# Varying an antibody Fv against a PAAR domain-containing protein

Target, a PAAR domain-containing protein: MAGIARVNVDSAGGVITGALAPKVRVNGAPIAVVGATVAPHGQYQHAAPVMVQGSSKVRAGGLPVCRAGDEASCGHVASGSDTVSAA

Starting antibody Fv: VH: QVQLQQSGPRLVRPSQTLSLTCAISGDSITSSLSAWSWIRQSPSRGLEWLGRTILLKRPINDYAVSVKSRITVNPDTSRNQFTLQLNSVTPEDTALYYCARVAYLYRGGTAIREHYWGQGTLVTVSS VL: QSALTQPASVSGSPGQSITISCTGTSSNIGGYNDVNWYQQHPDKAPKVLLYEDDDRPSGVSSRFSGSKSGNTASLTISGLQAEDQADYHCSSLSDEEPQVFGGGTKLTVL

Here is the predicted structure of the unmutated complex.
Amino acid sequence: MAGIARVNVDSAGGVITGALAPKVRVNGAPIAVVGATVAPHGQYQHAAPVMVQGSSKVRAGGLPVCRAGDEASCGHVASGSDTVSAA
Amino acid sequence: QVQLQQSGPRLVRPSQTLSLTCAISGDSITSSLSAWSWIRQSPSRGLEWLGRTILLKRPINDYAVSVKSRITVNPDTSRNQFTLQLNSVTPEDTALYYCARVAYLYRGGTAIREHYWGQGTLVTVSS
Amino acid sequence: QSALTQPASVSGSPGQSITISCTGTSSNIGGYNDVNWYQQHPDKAPKVLLYEDDDRPSGVSSRFSGSKSGNTASLTISGLQAEDQADYHCSSLSDEEPQVFGGGTKLTVL
């Protein structure tokens, strides 16, 4: 179990910005799923990162849900909710 | 315009491997976040999702429980295609096989999906 | 057995509205917001009419609408036309798999 990552709340080096499953919300914010854009926070792999890892079991919009510790393409890991978790 | 063109054998013997190819034209398999799927249809079971790959830097693969031990879905970025491999087939694998794409896009800040289906390939498994 | 239950057939006259149901469980339709609807004419691939319960792709007529209550999703076709005669399928995200299908519904016009 790890806290669910949220769009415009959680970060993986930069704030997670893309809401690909906008109808699903956690703590009032859209849920982060694989493919969600991450704000630029550097050069090279940090210039246009996306979430690339998520739950093998829990999905939203047909995409794996991102949790605290899941990776972005830049190598940073996401933060997540302290109150809502998924496996 | 994006098109999915299927190819592969129409007859496969029991115990062999069924291999089908889905070639993409009008777009790159890597150009946007997409789920690339195989779905089959038979009179007895209707539509049945088999598996998919979500192709980012690292593929994320999901397979149906009923075929998980026998199935592989592989992207081939150099040929702009993806394949189905289903091992150890039986006559119960006889079906019309489709490849399909769900593309996840943003338009004006709004999330949308675009859907594409191949033409279908009827595969018969028999001696 | 199909994971989702649809009526085997439905009929209506031109100009009428008809509804096709798709019933699942809390592990699929009731637990998620990702019901899809497909139209399939004979010898053709399915075409997506609706996704995410009620979102319509570009180019799909507004005569097709979706709704959901509890474990049951519904496709409504208003102003029924002859070309609407086809098979209709539903699918949903589920706990176990990204997509599970209903058994399909044959719509006969007139």

The site consisted mostly of target loops. The heavy chain covered nonpolar patches around target L20, V34 and L63, acidic light-chain residues surrounded target K23, and both chains met the stretch from target R59 to G62. Numbering is sequential along each chain and follows no antibody scheme.

Every binding verdict here, like every structure, was computed rather than measured. Each variant was built on, and compared with, the best design so far, called the parent.

## Heavy-chain R58→N

Once heavy-chain R58→N was made, the Fv was predicted to grip the target more loosely than the parent. In CDR-H2, the arginine had formed a salt bridge with target E71. Asparagine, shorter and neutral, found no lasting contact, so the cost probably came from removing a positive charge near that glutamate. The change was dropped.

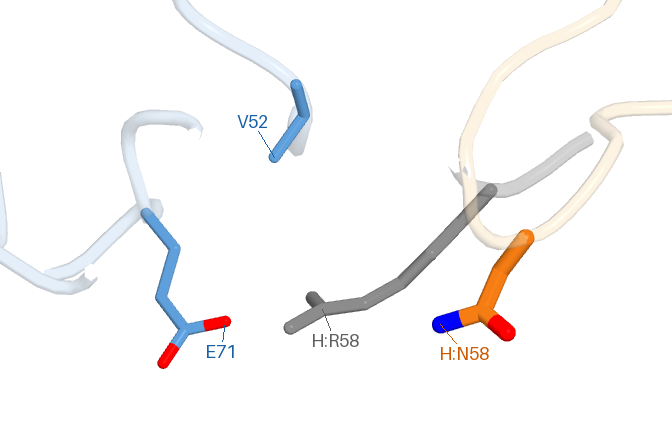
Heavy-chain R58→N beside target V52 and E71, with the old side chain gray, the new one orange and target residues blue. In every panel, a dashed line is a polar contact in that particular model; some don't hold up in repeat predictions, and the text doesn't count them.

## Heavy-chain I54→M and Y104→I

Heavy-chain I54→M with Y104→I yielded a binder expected to hold the target less firmly. I54 in CDR-H2 had only grazed target L63 and P64, while Y104 in CDR-H3 had rested against L63 and hydrogen-bonded to the target G61 backbone. The variant could not be placed reliably. Losing the tyrosine was a plausible cause, but the changes were not separated, and neither was kept.

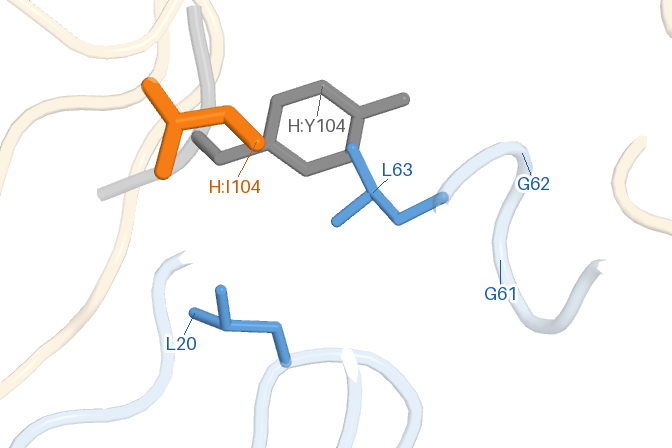
Heavy-chain Y104→I with target L20, G61, G62 and L63.

## Heavy-chain R113→Y and light-chain D55→Q

For heavy-chain R113→Y with light-chain D55→Q, the binding prediction was a loss relative to the parent. R113 in CDR-H3 had lain against target G61 and bonded to its backbone, and D55 in CDR-L2 had formed a salt bridge with target K23. Either lost charge could have mattered, but there was no trustworthy pose to inspect. The parent stayed.

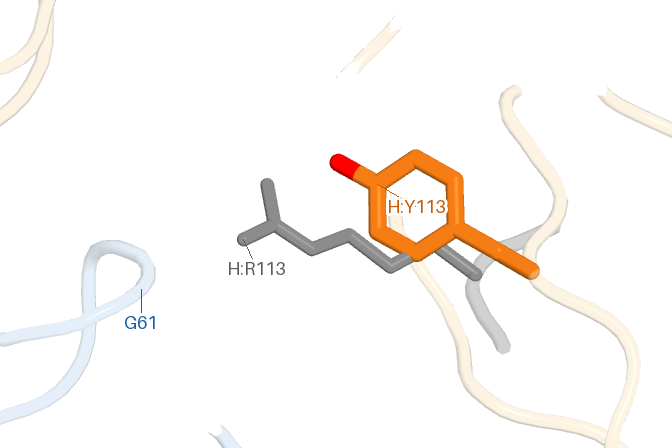
Heavy-chain R113→Y near target G61, with the variant overlaid on the parent's pose.

## Heavy-chain L56→V and light-chain S94→T

With heavy-chain L56→V and light-chain S94→T in place, the modelled grip was tighter than the parent's. Valine kept the leucine's CDR-H2 contacts with target V34 and V52. In CDR-L3, serine had brushed target R59, whereas threonine had no stable partner. These contacts did not explain the gain, though either β-branched residue might have steadied its loop. Both changes were carried forward.

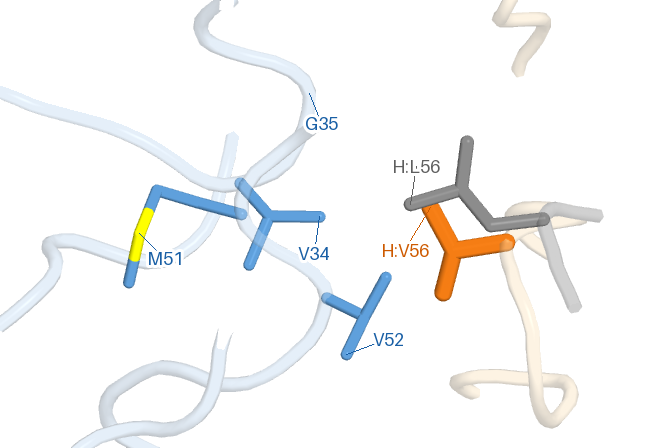
Heavy-chain L56→V with target V34, G35, M51 and V52.

## Heavy-chain Y106→L and light-chain D95→S

Heavy-chain Y106→L with light-chain D95→S gave a binder predicted to hold on more firmly. The CDR-H3 tyrosine had covered target G18, A19 and L20, and leucine retained G18 and L20. Light-chain position 95 only skimmed target K57 and R59, before and after. A compact aliphatic side chain may have suited the nonpolar patch, although neither change could be credited alone. The pair entered the parent.

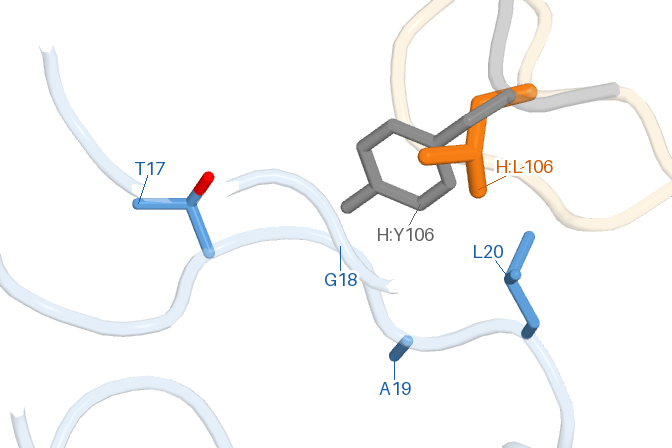
Heavy-chain Y106→L with target T17, G18, A19 and L20.

## Light-chain N33→P and D34→Y

Computed binding for light-chain N33→P with D34→Y came out below the parent's. In CDR-L1, proline kept the contact with target K23 and added V24. Tyrosine lay against target G61 and G62 but lacked the aspartate's hydrogen bond to the G62 backbone. Heavy-chain Y104 and R113 also lost hold of target G61, with R113 bonding to the target L20 backbone instead. The larger ring may have crowded this turn. Both changes were discarded.

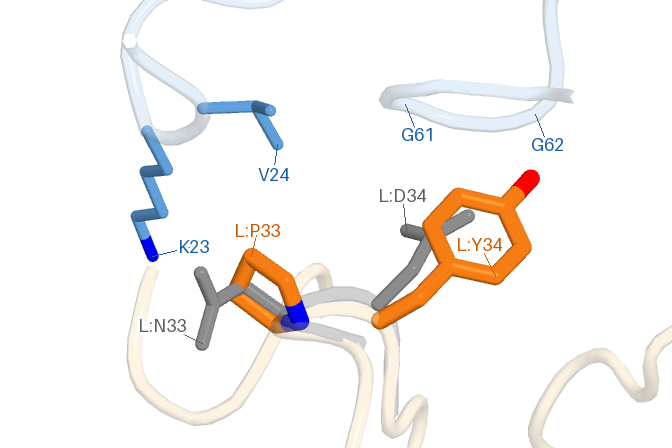
Light-chain D34→Y and N33→P with target K23, V24, G61 and G62.

## Heavy-chain L106→K

After heavy-chain L106→K, the predicted grip was far looser than the parent's. Leucine had sat against target G18 and L20, while lysine hardly reached G18 and A19 and no longer met L20. A charged group is costly to bury against nonpolar surface, which probably explained the poor fit. Leucine stayed.

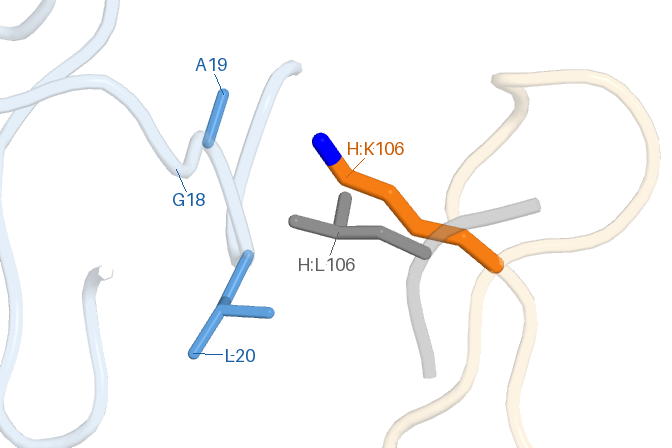
Heavy-chain L106→K with target G18, A19 and L20.

## Heavy-chain Y104→S

Heavy-chain Y104→S produced an Fv expected to bind much less firmly. Tyrosine had contacted target L63 and the G61 backbone, and the serine variant had no dependable pose. Serine retains a hydroxyl but lacks the ring's reach and surface, so this single change suggested that the large aromatic side chain mattered. It was not adopted.

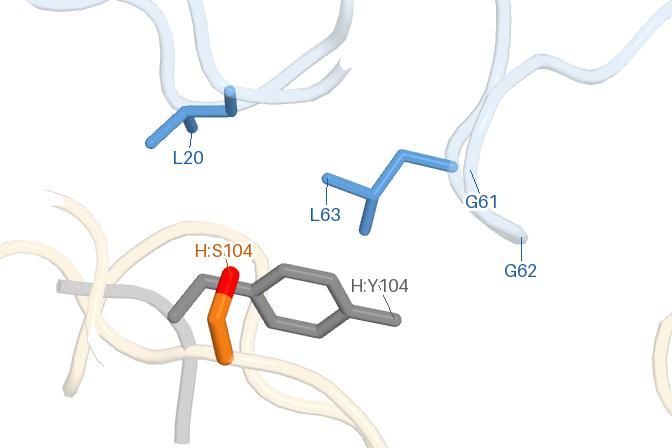
Heavy-chain Y104→S overlaid on the parent's pose, with target L20, G61, G62 and L63.

## Heavy-chain K57→Q and Y104→L

When heavy-chain K57→Q with Y104→L was assessed, the result was a predicted loss of binding. Glutamine in CDR-H2 kept the lysine's packing and backbone hydrogen bond at target S73 but lost target V52. Leucine still met target L63 but could not bond to G61.

Nearby, light-chain D34 let go of target G61 and G62, and heavy-chain R113 stopped packing against G61. New hydrogen bonds to target L20 and R59 apparently did not compensate. The parent was retained.

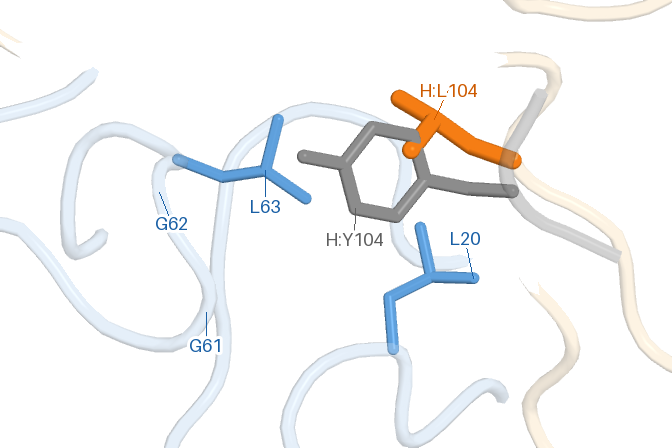
Heavy-chain Y104→L with target L20, G61, G62 and L63.

## Heavy-chain A111→F and light-chain E97→Y

Once heavy-chain A111→F and light-chain E97→Y were made, the modelled hold was far weaker. The CDR-H3 alanine had touched target L20 and P22. Phenylalanine instead occupied G18 and L20, and heavy-chain L106 lost both, suggesting that the ring displaced its neighbor. In CDR-L3, glutamate had been at the edge of target R59, while tyrosine made no persistent contact. Either change could have contributed, and both were dropped.

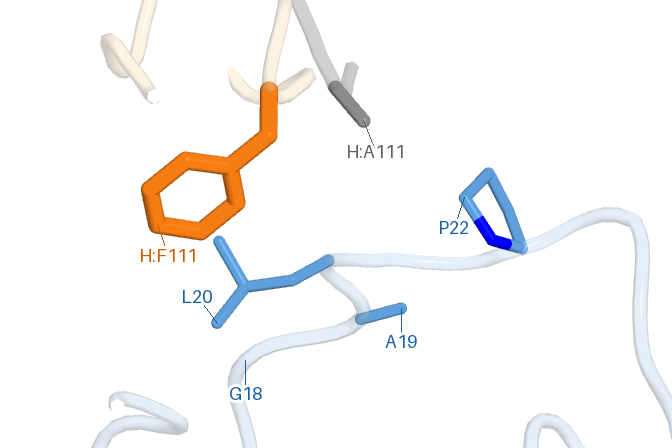
Heavy-chain A111→F with target G18, A19, L20 and P22.

## Heavy-chain L106→G

Heavy-chain L106→G yielded a binder predicted to grip far less firmly. Glycine removed the side chain that had covered target G18 and L20, and no reliable pose emerged. Lost hydrophobic contact was the likely reason, perhaps compounded by a more flexible CDR-H3. The parent kept its leucine.

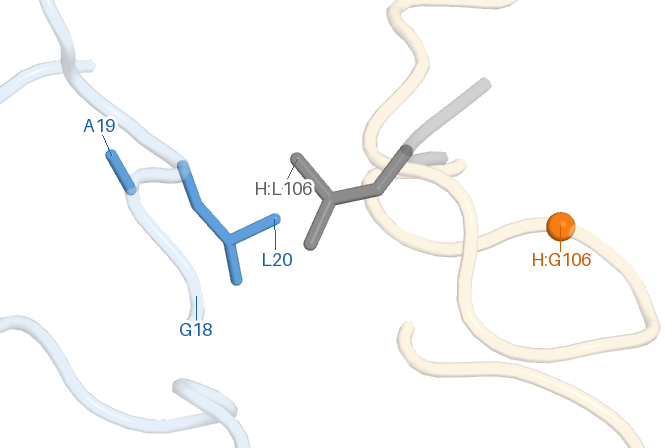
Heavy-chain L106→G overlaid on the parent's pose, with target G18, A19 and L20.

## Light-chain N33→S

For light-chain N33→S, computed binding was about level with the parent. Serine, also small and polar, lay against target K23 as asparagine had. Heavy-chain Y104 and R113 lost their hydrogen bonds to target G61, while R113 gained one to the target L20 backbone. The bonds to G61 therefore looked replaceable. The change was not carried forward.

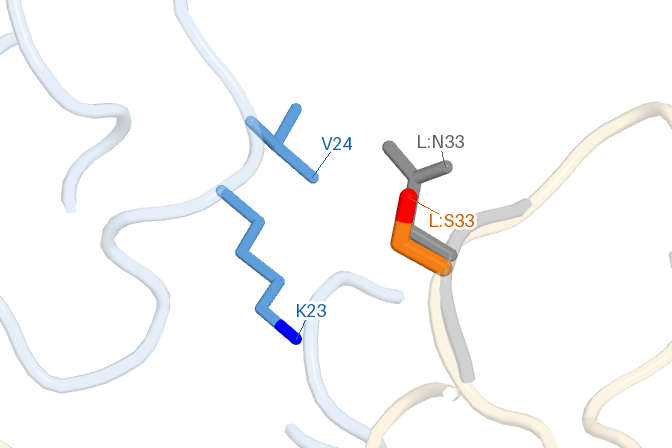
Light-chain N33→S with target K23 and V24.

## Heavy-chain R52→Y and L106→N

With heavy-chain R52→Y and L106→N introduced, the Fv was expected to hold the target much more loosely. R52 in CDR-H2 had bonded to the target G62 backbone despite sitting near the like charge of target R59. Tyrosine removed that charge, while asparagine put a polar group where leucine had met target G18 and L20. The pose was uncertain, and the loss could not be assigned to either change, though it fit a need for hydrophobicity at 106. Neither was kept.

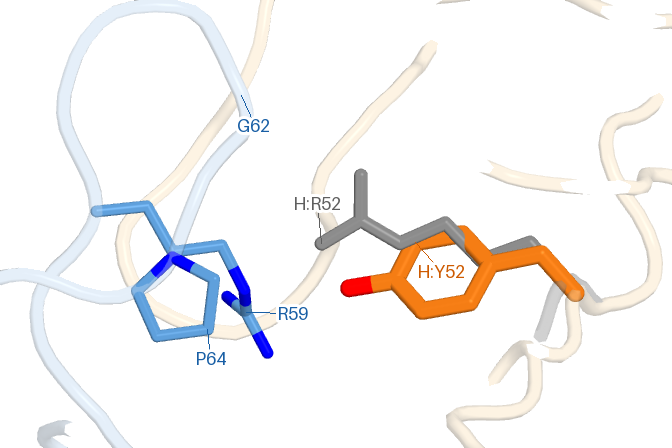
Heavy-chain R52→Y overlaid on the parent's pose, with target R59, G62 and P64.

## Heavy-chain Y104→T and R113→E

Heavy-chain Y104→T with R113→E gave a far weaker predicted grip. Both original residues had bonded to the target G61 backbone, and the tyrosine had also leaned on target L63. The variant could not be positioned with confidence. Threonine probably lacked the reach to replace the ring, and glutamate cannot donate hydrogen bonds as arginine does. The parent stood.

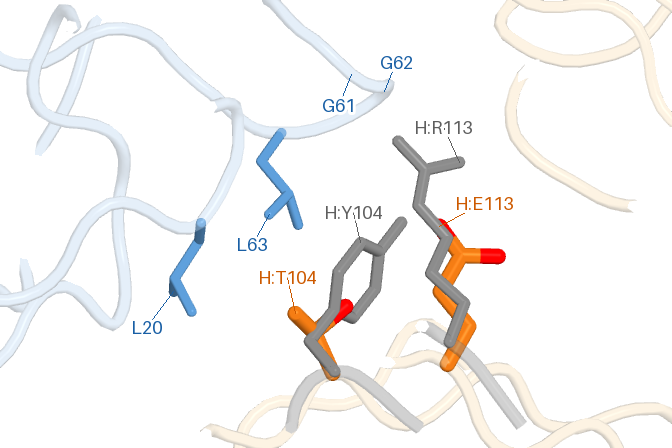
Heavy-chain Y104→T and R113→E with target L20, G61, G62 and L63.

## Light-chain L93→E

The binding prediction for light-chain L93→E was a gain over the parent. Leucine in CDR-L3 had simply rested against target R59. Glutamate preserved that packing and added a salt bridge, while heavy-chain D62 lost its own bridge to R59. Matching both the arginine's aliphatic stem and its charged tip plausibly helped.

Elsewhere, light-chain E52 gained a salt bridge with target K23, and light-chain T94 a backbone hydrogen bond to R59. Heavy-chain R113 traded packing at target G61 for a bond to the target L20 backbone, and heavy-chain Y104 lost its G61 bond. This variant became the parent.

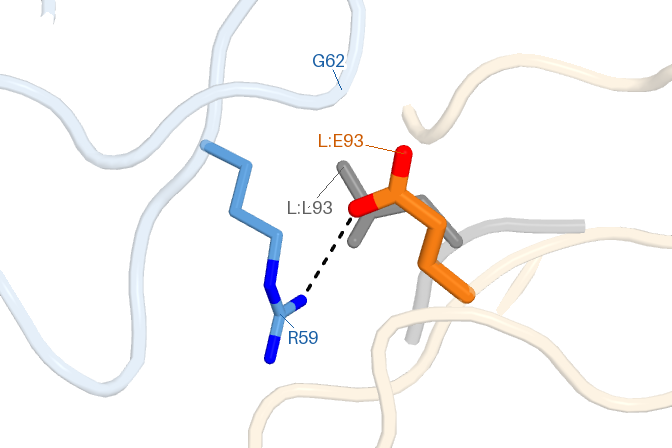
Light-chain L93→E with target R59 and G62, the old binder overlaid on the new pose.

## Light-chain E97→W

Once light-chain E97→W was made, the computed grip was far looser. Glutamate had only grazed target R59, and tryptophan found no steady partner. However, light-chain E93 lost its salt bridge and T94 its hydrogen bond to R59, while heavy-chain D62 regained its bridge and some heavy-chain packing shifted. Added bulk or lost charge may have disturbed how CDR-L3 met the arginine. The change was dropped.

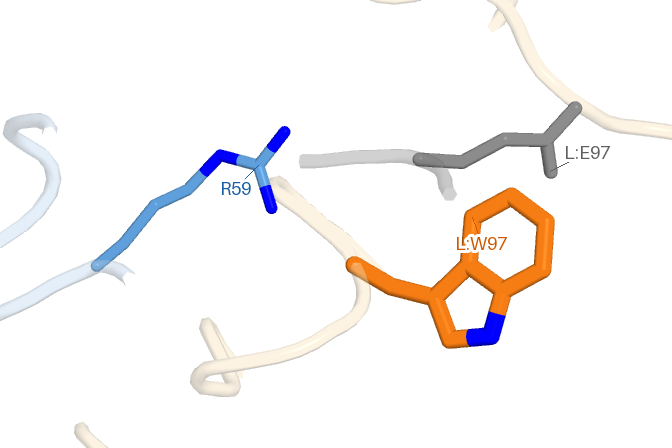
Light-chain E97→W with target R59.

## Heavy-chain L33→F

Heavy-chain L33→F yielded a binder predicted to grip about as firmly as the parent. In CDR-H1, phenylalanine kept the leucine's contacts with target G35 and L63 and extended to L20 and V34. Heavy-chain V56 lost target V34 at the same time, so the ring may have largely redistributed existing packing. Leucine was retained.

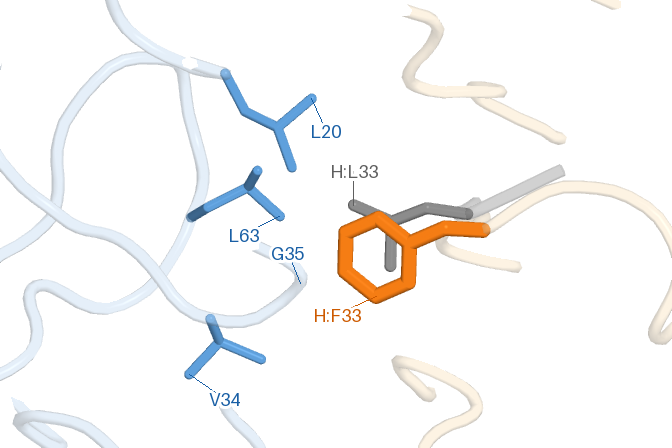
Heavy-chain L33→F with target L20, V34, G35 and L63.

## Heavy-chain V56→A and R58→S

Modelled binding for heavy-chain V56→A with R58→S showed a loss against the parent. Alanine kept target V52 but no longer reached V34. The arginine, by now only just touching target V52 and E71, gave way to a serine with no lasting contact. Heavy-chain L33 shifted from target G35 to V34, among other packing adjustments. Less nonpolar bulk, less positive charge or both could have been responsible, and neither change was kept.

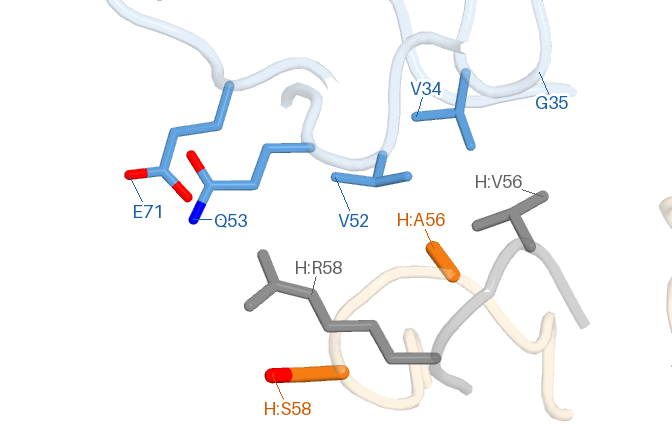
Heavy-chain V56→A and R58→S with target V34, G35, V52, Q53 and E71.

## The resulting design

The best design combined heavy-chain L56→V and Y106→L with light-chain L93→E, S94→T and D95→S. It was predicted to bind far better than the starting Fv, with a confidently modelled interface.

Final sequence: VH: QVQLQQSGPRLVRPSQTLSLTCAISGDSITSSLSAWSWIRQSPSRGLEWLGRTILVKRPINDYAVSVKSRITVNPDTSRNQFTLQLNSVTPEDTALYYCARVAYLLRGGTAIREHYWGQGTLVTVSS VL: QSALTQPASVSGSPGQSITISCTGTSSNIGGYNDVNWYQQHPDKAPKVLLYEDDDRPSGVSSRFSGSKSGNTASLTISGLQAEDQADYHCSSETSEEPQVFGGGTKLTVL

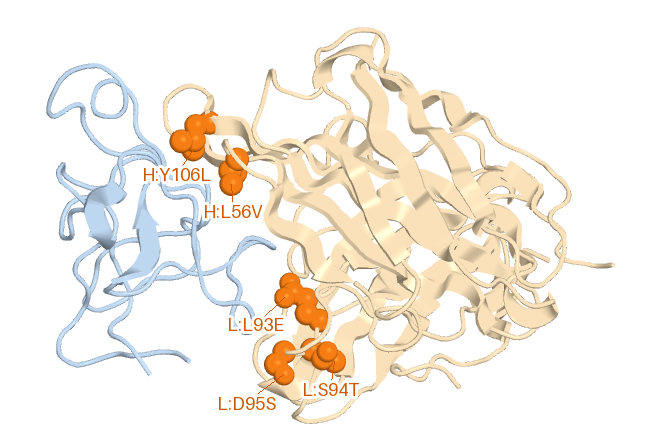
The whole final complex, with the target pale blue, the binder pale orange and side chains that differ from the start as orange spheres.

## What this target wanted

The predictions favored hydrophobic contact from CDR-H3: leucine at heavy-chain 106 against target G18 and L20, and tyrosine at heavy-chain 104 against target L63. That tyrosine's ring seemed more important than its hydrogen bond, which the final design lacked. Paired changes gave more tentative support to heavy-chain V56 against target V34 and V52, a small heavy-chain A111 by target P22, and heavy-chain R113 as a donor to the target backbone.

Around these patches, the predictions favored complementary charge. Light-chain E93 paired with target R59, light-chain E52, D54 and D55 surrounded target K23, and heavy-chain R58 lay near target E71.

The changes to avoid, on the same computed evidence, were lysine, glycine and probably asparagine at heavy-chain 106, smaller nonaromatic residues at heavy-chain 104, and bulky aromatics at light-chain 97. Aromatics at heavy-chain 111 and light-chain 34 were also suspect, though never tested alone. Phenylalanine at heavy-chain 33 and serine at light-chain 33 were tolerated but brought no predicted gain.